Side-chain changes in a minibinder against FlgN

The target is the bacterial flagellar protein FlgN.

Target sequence: MTAQNLPSFELEALHTLLEQEFEFLKKQDFKSFEELQHKKQDLLNLLVDEIGGKDPEITPEAIQELIKENQELSNRLIECQNLQKRNESLINQKLNTIQEALSSLGFQDMMKNKDTYEHLNKKSK

Starting binder sequence: MTKKEVKKIVKERKKKLEKKFKKLYKKIKENGLDTEESIETADEYYIIRYFRILSFQYQFLMIIVQN

Modelled complex:
């Protein structure tokens, strides 16, 4: 068993955040959802640093190996991953609806090109 | 892909998103389409794009368990 330095507070915060994210998406509460994304970004950075240290060259594969060494960490992150996938599914449904709405308002060419570019960004490293 | 590279990509994507939405709101106004529906739709699109940028960053913590 590895050390008792499990980032329990941050894992609970992420879990709670992902549940709040779902609720704000359902309510279409744009202000609260946007504010939550800032907190989400900070929390994700914190968790990566706590799991993998302050090494800027660390990779997902290295993080994965560290997570596998700790069963409780793995279990907690799997729970969060399931919530993230649920939220992604709702986001994908909303994106389709929004693209249809923008098309009916006459912005289809601009939004379609930009969405495709962002979604298929092949230059991500 | 490293932690440093992911942070750079996220930062660049957020900047591009902000620029795109400035142009979108400007075009909505220039075309006389600044109705409540159009503004709300553009806001929703911004929010969804932002979520996707962070989903890219979230992949760093994803657990591959299907094997």
């Amino acid at each position: 068993m590895t050390a008792q330095n499990l980032p329990s507070f941050e894992l609970e915060a992420l879990h709670t955040l992902l549940e709040q994210e779902f609720e704000f998406l359902k309510k279409q509460d744009f202000k609260s959802f946007e504010e939550l994304q800032h907190k989400k970004q900070d929390l994700l950075n914190l968790l990566v640093d706590e799991i993998g240290g302050k090494d800027p060259e660390i990779t997902p594969e290295a993080i994965q190996e560290l997570i596998k060494e700790n069963q409780e960490l793995s279990n907690r992150l799997i729970e969060c991953q399931n919530l993230q996938k649920r939220n992604e599914s709702l986001i994908n449904q909303k994106l389709n609806t929004i693209q249809e709405a923008l098309s009916s308002l006459g912005f289809q060419d601009m939004m379609k090109n930009k969405d495709t570019y962002e979604h298929l960004n092949k230059k991500s490293k | 892909m490293t932690k440093k590279e992911v942070k750079k990509i996220v930062k660049e994507r957020k900047k591009k998103l902000e620029k795109k939405f400035k142009k979108l709101y400007k075009k909505i106004k220039e075309n006389g389409l600044d109705t409540e529906e159009s503004i709300e739709t553009a806001d929703e699109y911004y929010i969804i794009r932002y979520f996707r940028i962070l989903s890219f960053q979230y992949q760093f913590l994803m657990i591959i368990v299907q094997n």

All structures and binding outcomes described here come from prediction, and none has been measured.

The first mutant, E40Y/F51V, is predicted to be strongly affinity-reducing compared with the starting binder, which serves as the parent. Both changes lie in the binder's second helix. E40 makes no lasting contact, whereas F51 nestles among the target's E21, F33, N87, E88 and I91. The mutant cannot be placed reliably on the target. Valine probably leaves much of the ring's space empty, although the new tyrosine may contribute too.

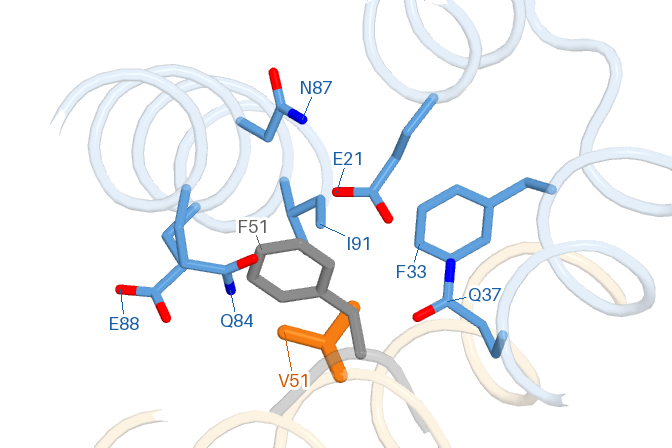
F51V beside target residues E21, F33, N87, E88 and I91, with the old side chain gray, the new one orange and the target's residues blue. Throughout, dashed lines are the polar contacts of just the one model drawn; the description keeps to bonds found in a majority of the models.

The predicted affinity of Q57E/Y58E trails far behind that of the parent. Further along the same helix, Q57 hydrogen-bonds to the target's N45, while Y58 lies against the target's L14, L44, Q81 and Q84 and bonds to the backbone of its C80 and Q81. No dependable binding mode emerges for the mutant. A likely cost is burying a charge among leucines in place of an aromatic ring.

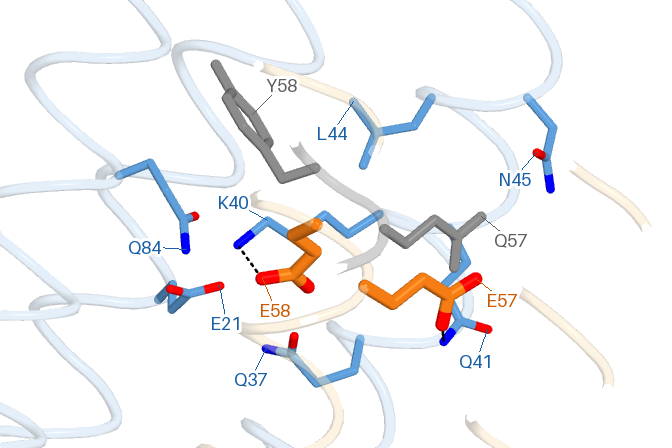
Q57E/Y58E with target residues Q41, L44, N45 and Q84.

The computed outcome of Y58F/M62V is a gain in binding. Phenylalanine gives up the tyrosine's hydrogen bonds but keeps its packing partners and adds the target's L77 and C80. V62 retains methionine's contact with target Q81 and also reaches L77. This site appears to suit a nonpolar ring, though the credit cannot be divided between the changes. The mutant becomes the parent.

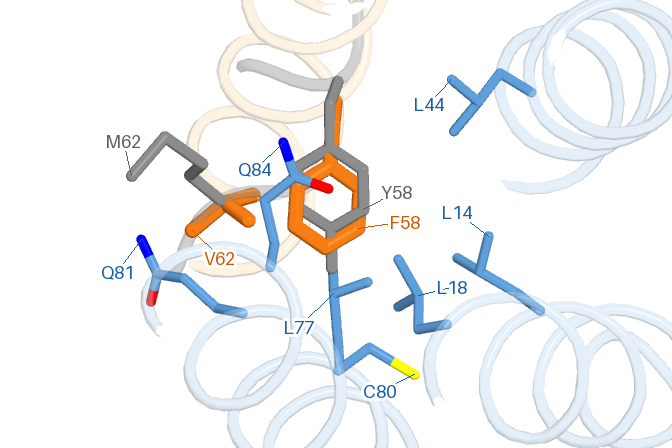
Y58F/M62V with target residues L14, L44, L77, C80 and Q81.

In the model, I47Y/Y50N pushes binding sharply downward. Y47, in the second helix, keeps isoleucine's contacts with the target's F33 and E34 and adds F30. N50 hydrogen-bonds to target E34 but abandons Q37, H38 and Q41, which the tyrosine touched. The binder's I48 and F51 also lose contacts, suggesting that the pair disturbs neighboring packing. The parent is retained.

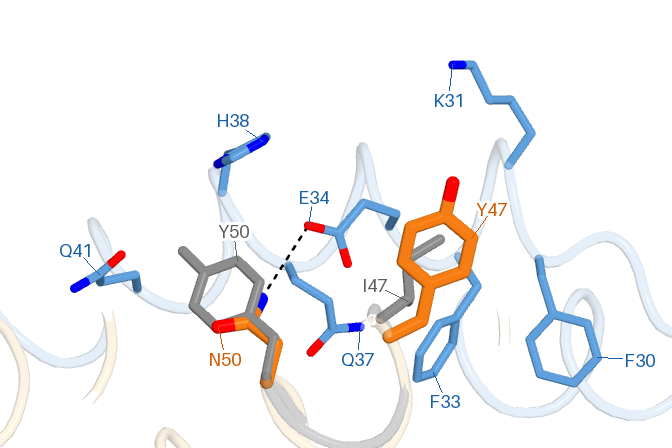
I47Y/Y50N with target residues F30, F33, E34, Q37 and H38.

The Y45R/L54F mutant is expected to lose much of the parent's affinity. Binder Y45 covers a hydrophobic patch formed by the target's L95, I98, L102 and M111, and binder L54 fits against its Q37, K40 and Q41. The mutant has no trustworthy modelled position. Arginine may suit the patch poorly, phenylalanine may crowd its site, or both.

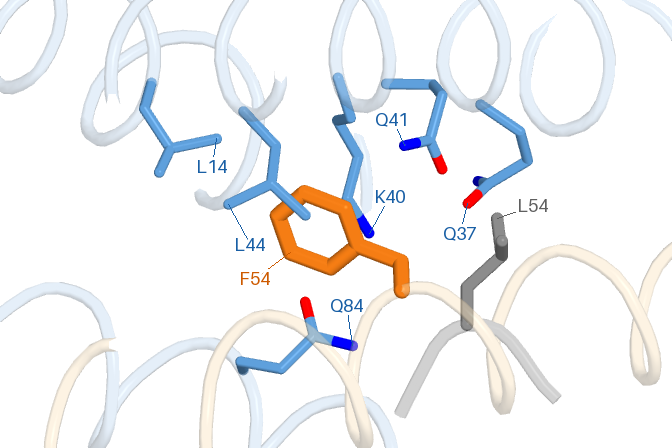
L54F with target residues Q37, K40 and Q41.

Tighter binding is computed for L54V/Q57I. The smaller V54 lets go of the target's Q37 but stays against K40 and Q41, whose side chains have nonpolar stems. I57 keeps contact with target L44 while giving up glutamine's contact with V48 and its hydrogen bond to N45. Compact hydrophobic groups may fit this face well, but the shorter list of partners does not itself explain the gain. Both changes are carried forward.

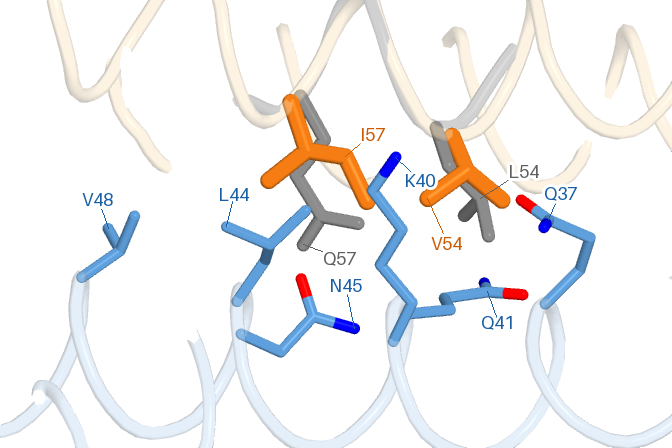
L54V/Q57I with target residues Q37, K40, Q41, L44 and N45.

Y50H/F60I is predicted to be affinity-neutral. Histidine exchanges the tyrosine's contacts with target Q37, H38 and Q41 for packing and a hydrogen bond at E34. I60 makes no persistent contact where phenylalanine touched the target's V48, P60 and I63. Neither original ring seems essential, which hints that losing Y50's partners was not the whole problem in I47Y/Y50N. The parent stays.

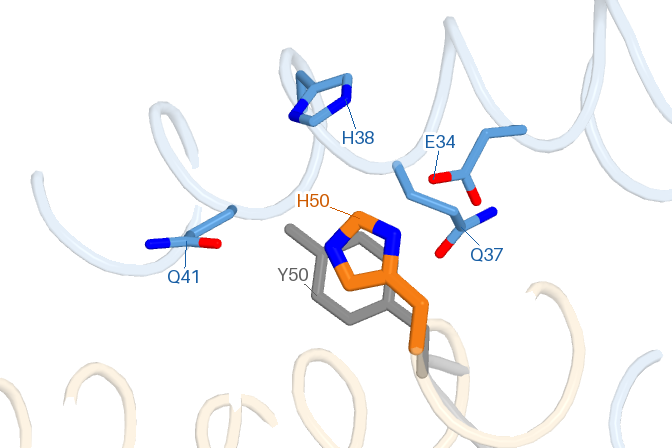
Y50H with target residues E34, Q37, H38 and Q41.

The modelled affinity conferred by I64M exceeds that of the parent. Near the binder's C terminus, isoleucine touches only the target's P60, whereas methionine reaches V48, I51, P60 and I63. Its long, flexible chain probably fills a hydrophobic hollow that the branched residue cannot. Nearby, binder V65 gains contact with target L73, and binder Q66 bonds to the backbone of target S74. This mutant is the new parent.

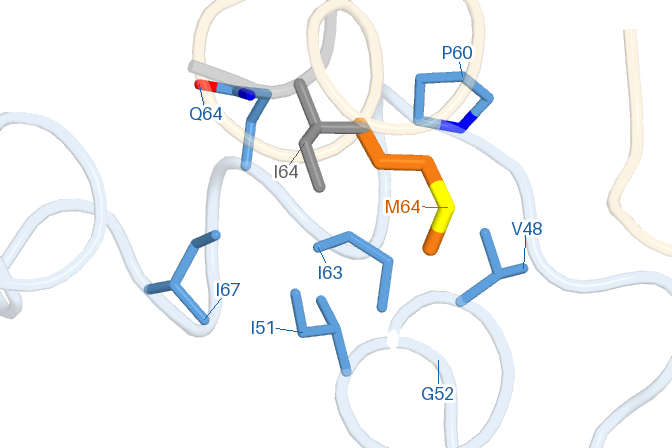
I64M with target residues V48, I51, P60 and I63.

The predicted outcome of L24M is no real change in binding. In the binder's first helix, either side chain rests against the target's F107 and M110. With the same partners and similar hydrophobicity, methionine apparently offers nothing extra here, and the parent keeps leucine.

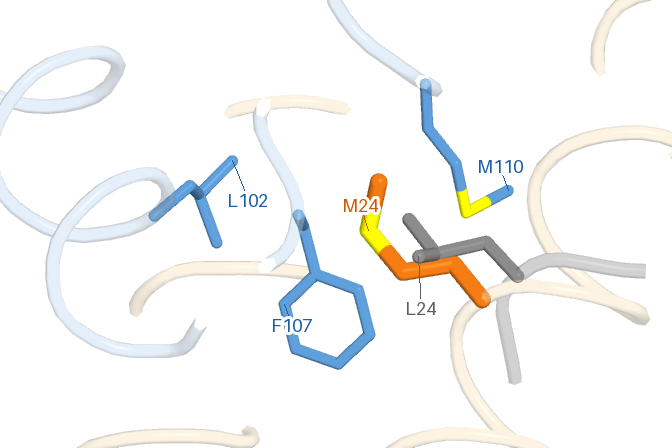
L24M with target residues F107 and M110.

K3V/K14Y moves predicted binding neither up nor down to any real extent. Near the binder's N terminus, V3 loses lysine's salt bridge to target D49 and its bond to the G53 backbone, but still touches V48 and P56 and keeps the main-chain bond to I58. Y14 packs against and hydrogen-bonds to target Q41, which lysine only grazed. These first-helix contacts may matter little, or their effects may cancel. Neither change is kept.

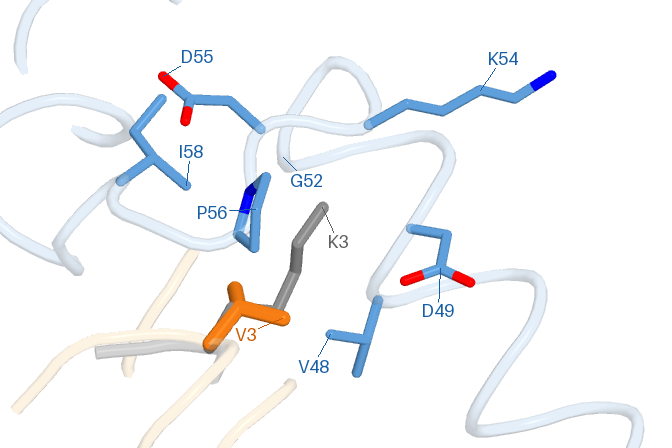
K3V with target residues V48, D49, P56 and I58.

The V10N/L61V mutant is expected to lose affinity. Binder position 10 only brushes the target's Q41 with either residue. In the second helix, L61 touches the target's L47, V48 and L77, and the shorter valine no longer reaches V48. Poorer filling is a plausible cause, but asparagine also favors helices only weakly, and main-chain bonds from the binder's N terminus disappear. The parent is unchanged.

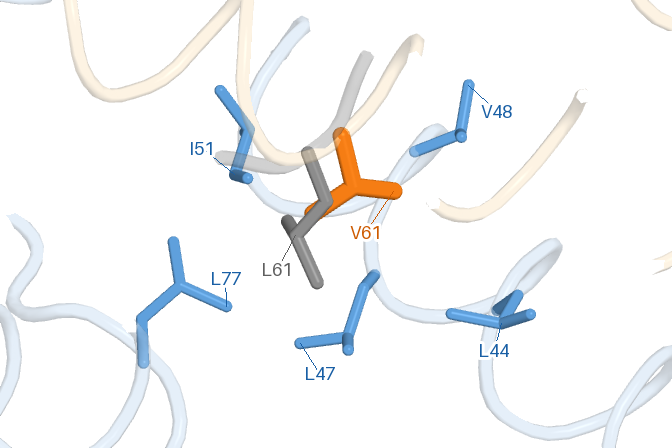
L61V with target residues L47, V48 and L77.

Much weaker binding is computed for E44Y/F60L. Binder E44 lies against the target's F30 and I98 and forms a salt bridge with K94. Tyrosine gives up the bridge and I98, touching F30, I91, K94 and L95 and bonding to the I91 backbone. L60 loses phenylalanine's hold on target V48 and P60, and the binder shifts. Since a similar loss at position 60 was tolerated in Y50H/F60I, the tyrosine is the likelier cause. The mutant is set aside.

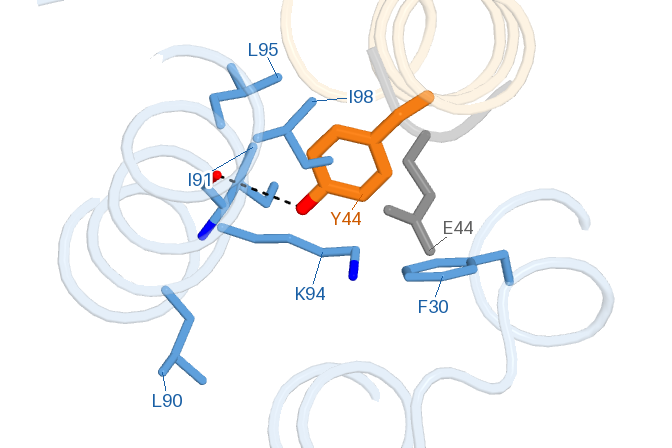
E44Y with target residues F30, I91, K94, L95 and I98.

The prediction for L61I is affinity-neutral. Isoleucine preserves leucine's contacts with the target's L47, V48 and L77 and adds L44, so this hydrophobic site seems to accept either shape. The N-terminal main-chain bonds vanish here too, making them a less likely explanation for V10N/L61V. Leucine remains in the parent.

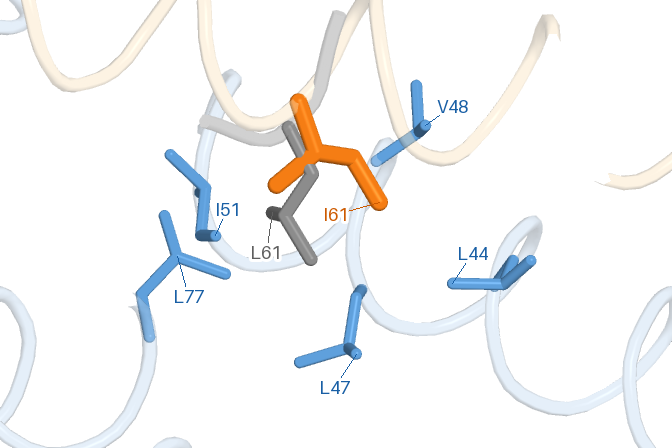
L61I with target residues L44, L47, V48 and L77.

The computed affinity of L33I roughly equals that of the parent. In the loop between the binder's helices, leucine touches the target's F107, and isoleucine touches L105 as well. An added hydrophobic contact at this end of the interface brings no evident benefit, and the change is not adopted.

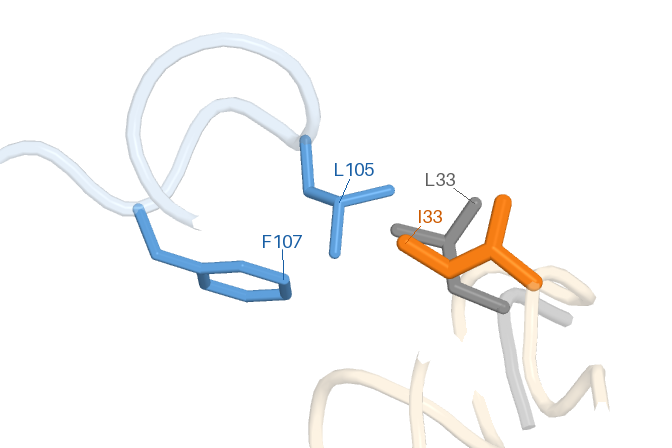
L33I with target residues L105 and F107.

The modelled outcome of S55Y/L61M is a large loss of binding. The small S55 of the second helix hydrogen-bonds to the target's Q84, whereas tyrosine leans against Q84 and Y117 without that bond. M61 keeps target L47 and V48 but loses L77, and binder M64 loses target V48. Crowding at 55 or a poorer fit at 61 could be responsible. The parent stands.

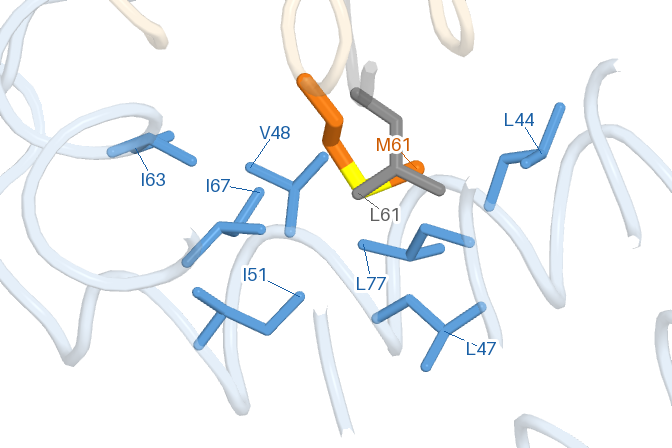
L61M with target residues L47, V48 and L77.

K14E/V62L leaves predicted binding essentially where it is. Glutamate hydrogen-bonds to the target's Q41, which lysine scarcely reaches, and L62 touches the target's L77 and Q81 just as valine does. Position 14 thus appears to tolerate either charge, and position 62 a somewhat larger aliphatic group. Neither change goes forward.

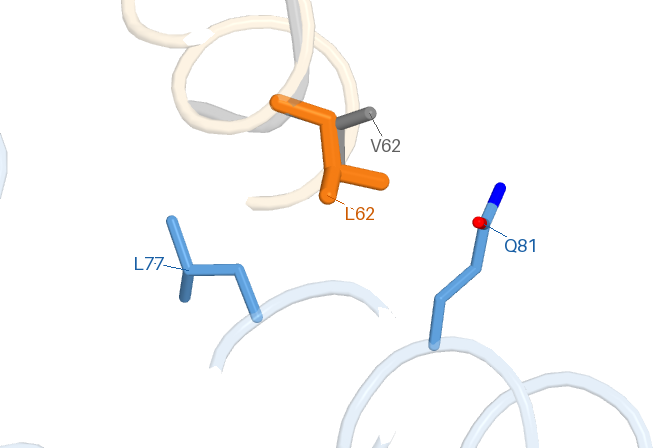
V62L with target residues L77 and Q81.

The E44R/I47F mutant is predicted to bind less well than the parent. Arginine keeps contact with the target's F30 but loses I98 and the salt bridge to K94, whose charge it now shares. F47 touches target E34 and Q37, leaving the F30 and F33 rings that isoleucine contacted. Both charge reversal and displaced packing are plausible costs, and the parent is retained.

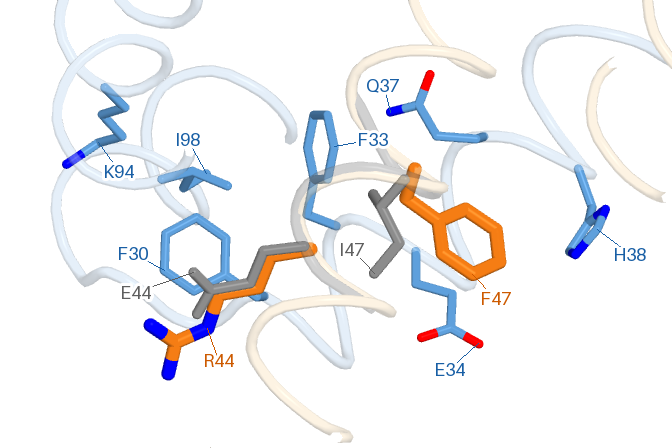
E44R/I47F with target residues F30, F33, E34, Q37 and K94.

The computation gives much weaker binding for V54S. Serine hydrogen-bonds to the target's Q41 but loses valine's packing against K40 and Q41. Because this change is made alone, it offers good evidence that the site needs nonpolar bulk even though the surrounding residues have polar tips. Valine stays.

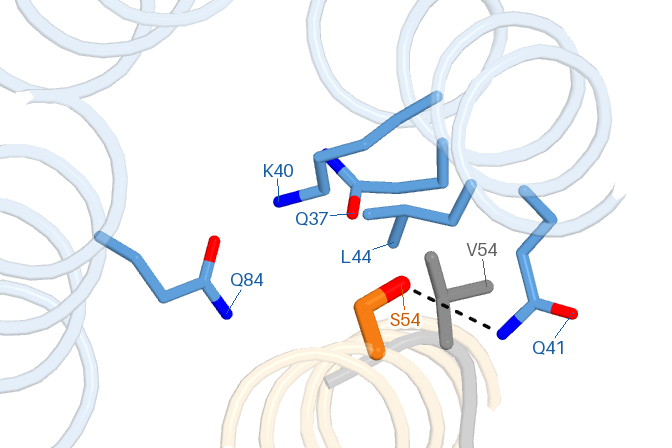
V54S with target residues K40 and Q41.

E44Y/F51M is predicted to be strongly affinity-reducing. Y44 spreads over the target's F30, I91, K94, L95 and I98 without glutamate's salt bridge. M51 keeps target F33 and E88 and adds N87 and a main-chain bond to Q84, but loses the ring's contacts with E21, Q37 and I91. The binder shifts, as it does with E44Y/F60L, which points to the shared tyrosine without clearing methionine. The parent is kept.

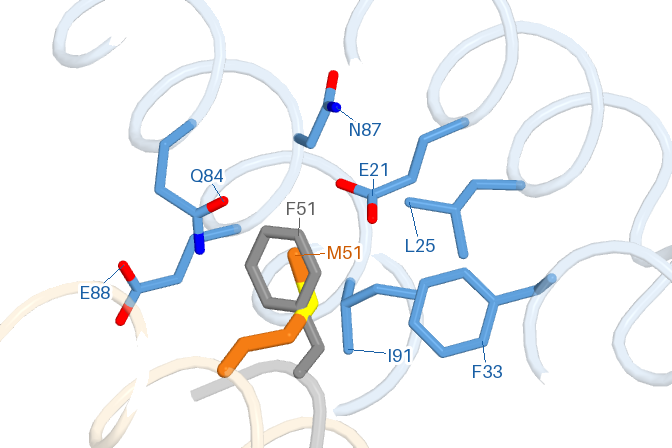
F51M with target residues E21, F33, N87, E88 and I91.

The best design overall is therefore L54V/Q57I/Y58F/M62V/I64M. It has a confidently modelled interface and is predicted to bind far better than the starting binder.

Final binder sequence: MTKKEVKKIVKERKKKLEKKFKKLYKKIKENGLDTEESIETADEYYIIRYFRIVSFIFQFLVIMVQN

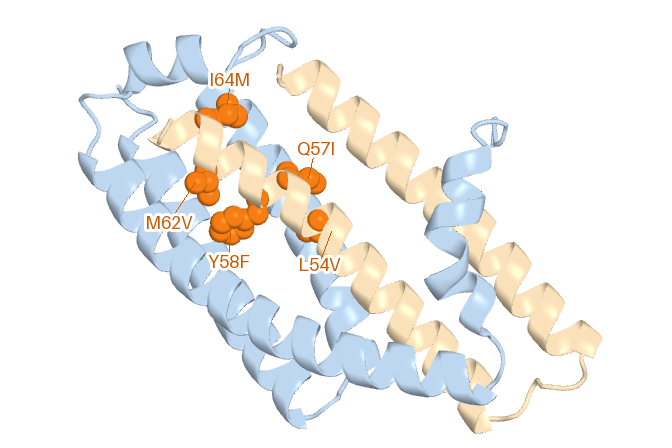
The whole final complex, with the target pale blue, the binder pale orange and the side chains that differ from the start shown as orange spheres.

Against FlgN, the predictions favor a second helix that presents well-fitted, mostly hydrophobic side chains. The clearest preferences, each from a single change, are valine over serine at binder position 54, against target K40 and Q41, and methionine over isoleucine at 64, among target V48, I51, P60 and I63. Paired changes support isoleucine at 57 and phenylalanine at 58, around target L44, with valine or leucine at 62. Position 61 accepts leucine or isoleucine against target L47, V48 and L77.

Earlier in that helix, the predictions favor keeping glutamate at 44 opposite target K94, tyrosine at 45 on the hydrophobic patch around target I98, isoleucine at 47 and phenylalanine at 51 beside target F33, and serine at 55 near target Q84, although none of these is tested alone. Binder positions 3, 14, 24, 33, 50 and 60 tolerate some substitutions with no predicted gain. The changes to avoid appear to be charges at 45 or 58, loss of the acid at 44, loss of the ring at 51, added rings at 47, 54 or 55, and trading nonpolar packing at 54 for a hydrogen bond.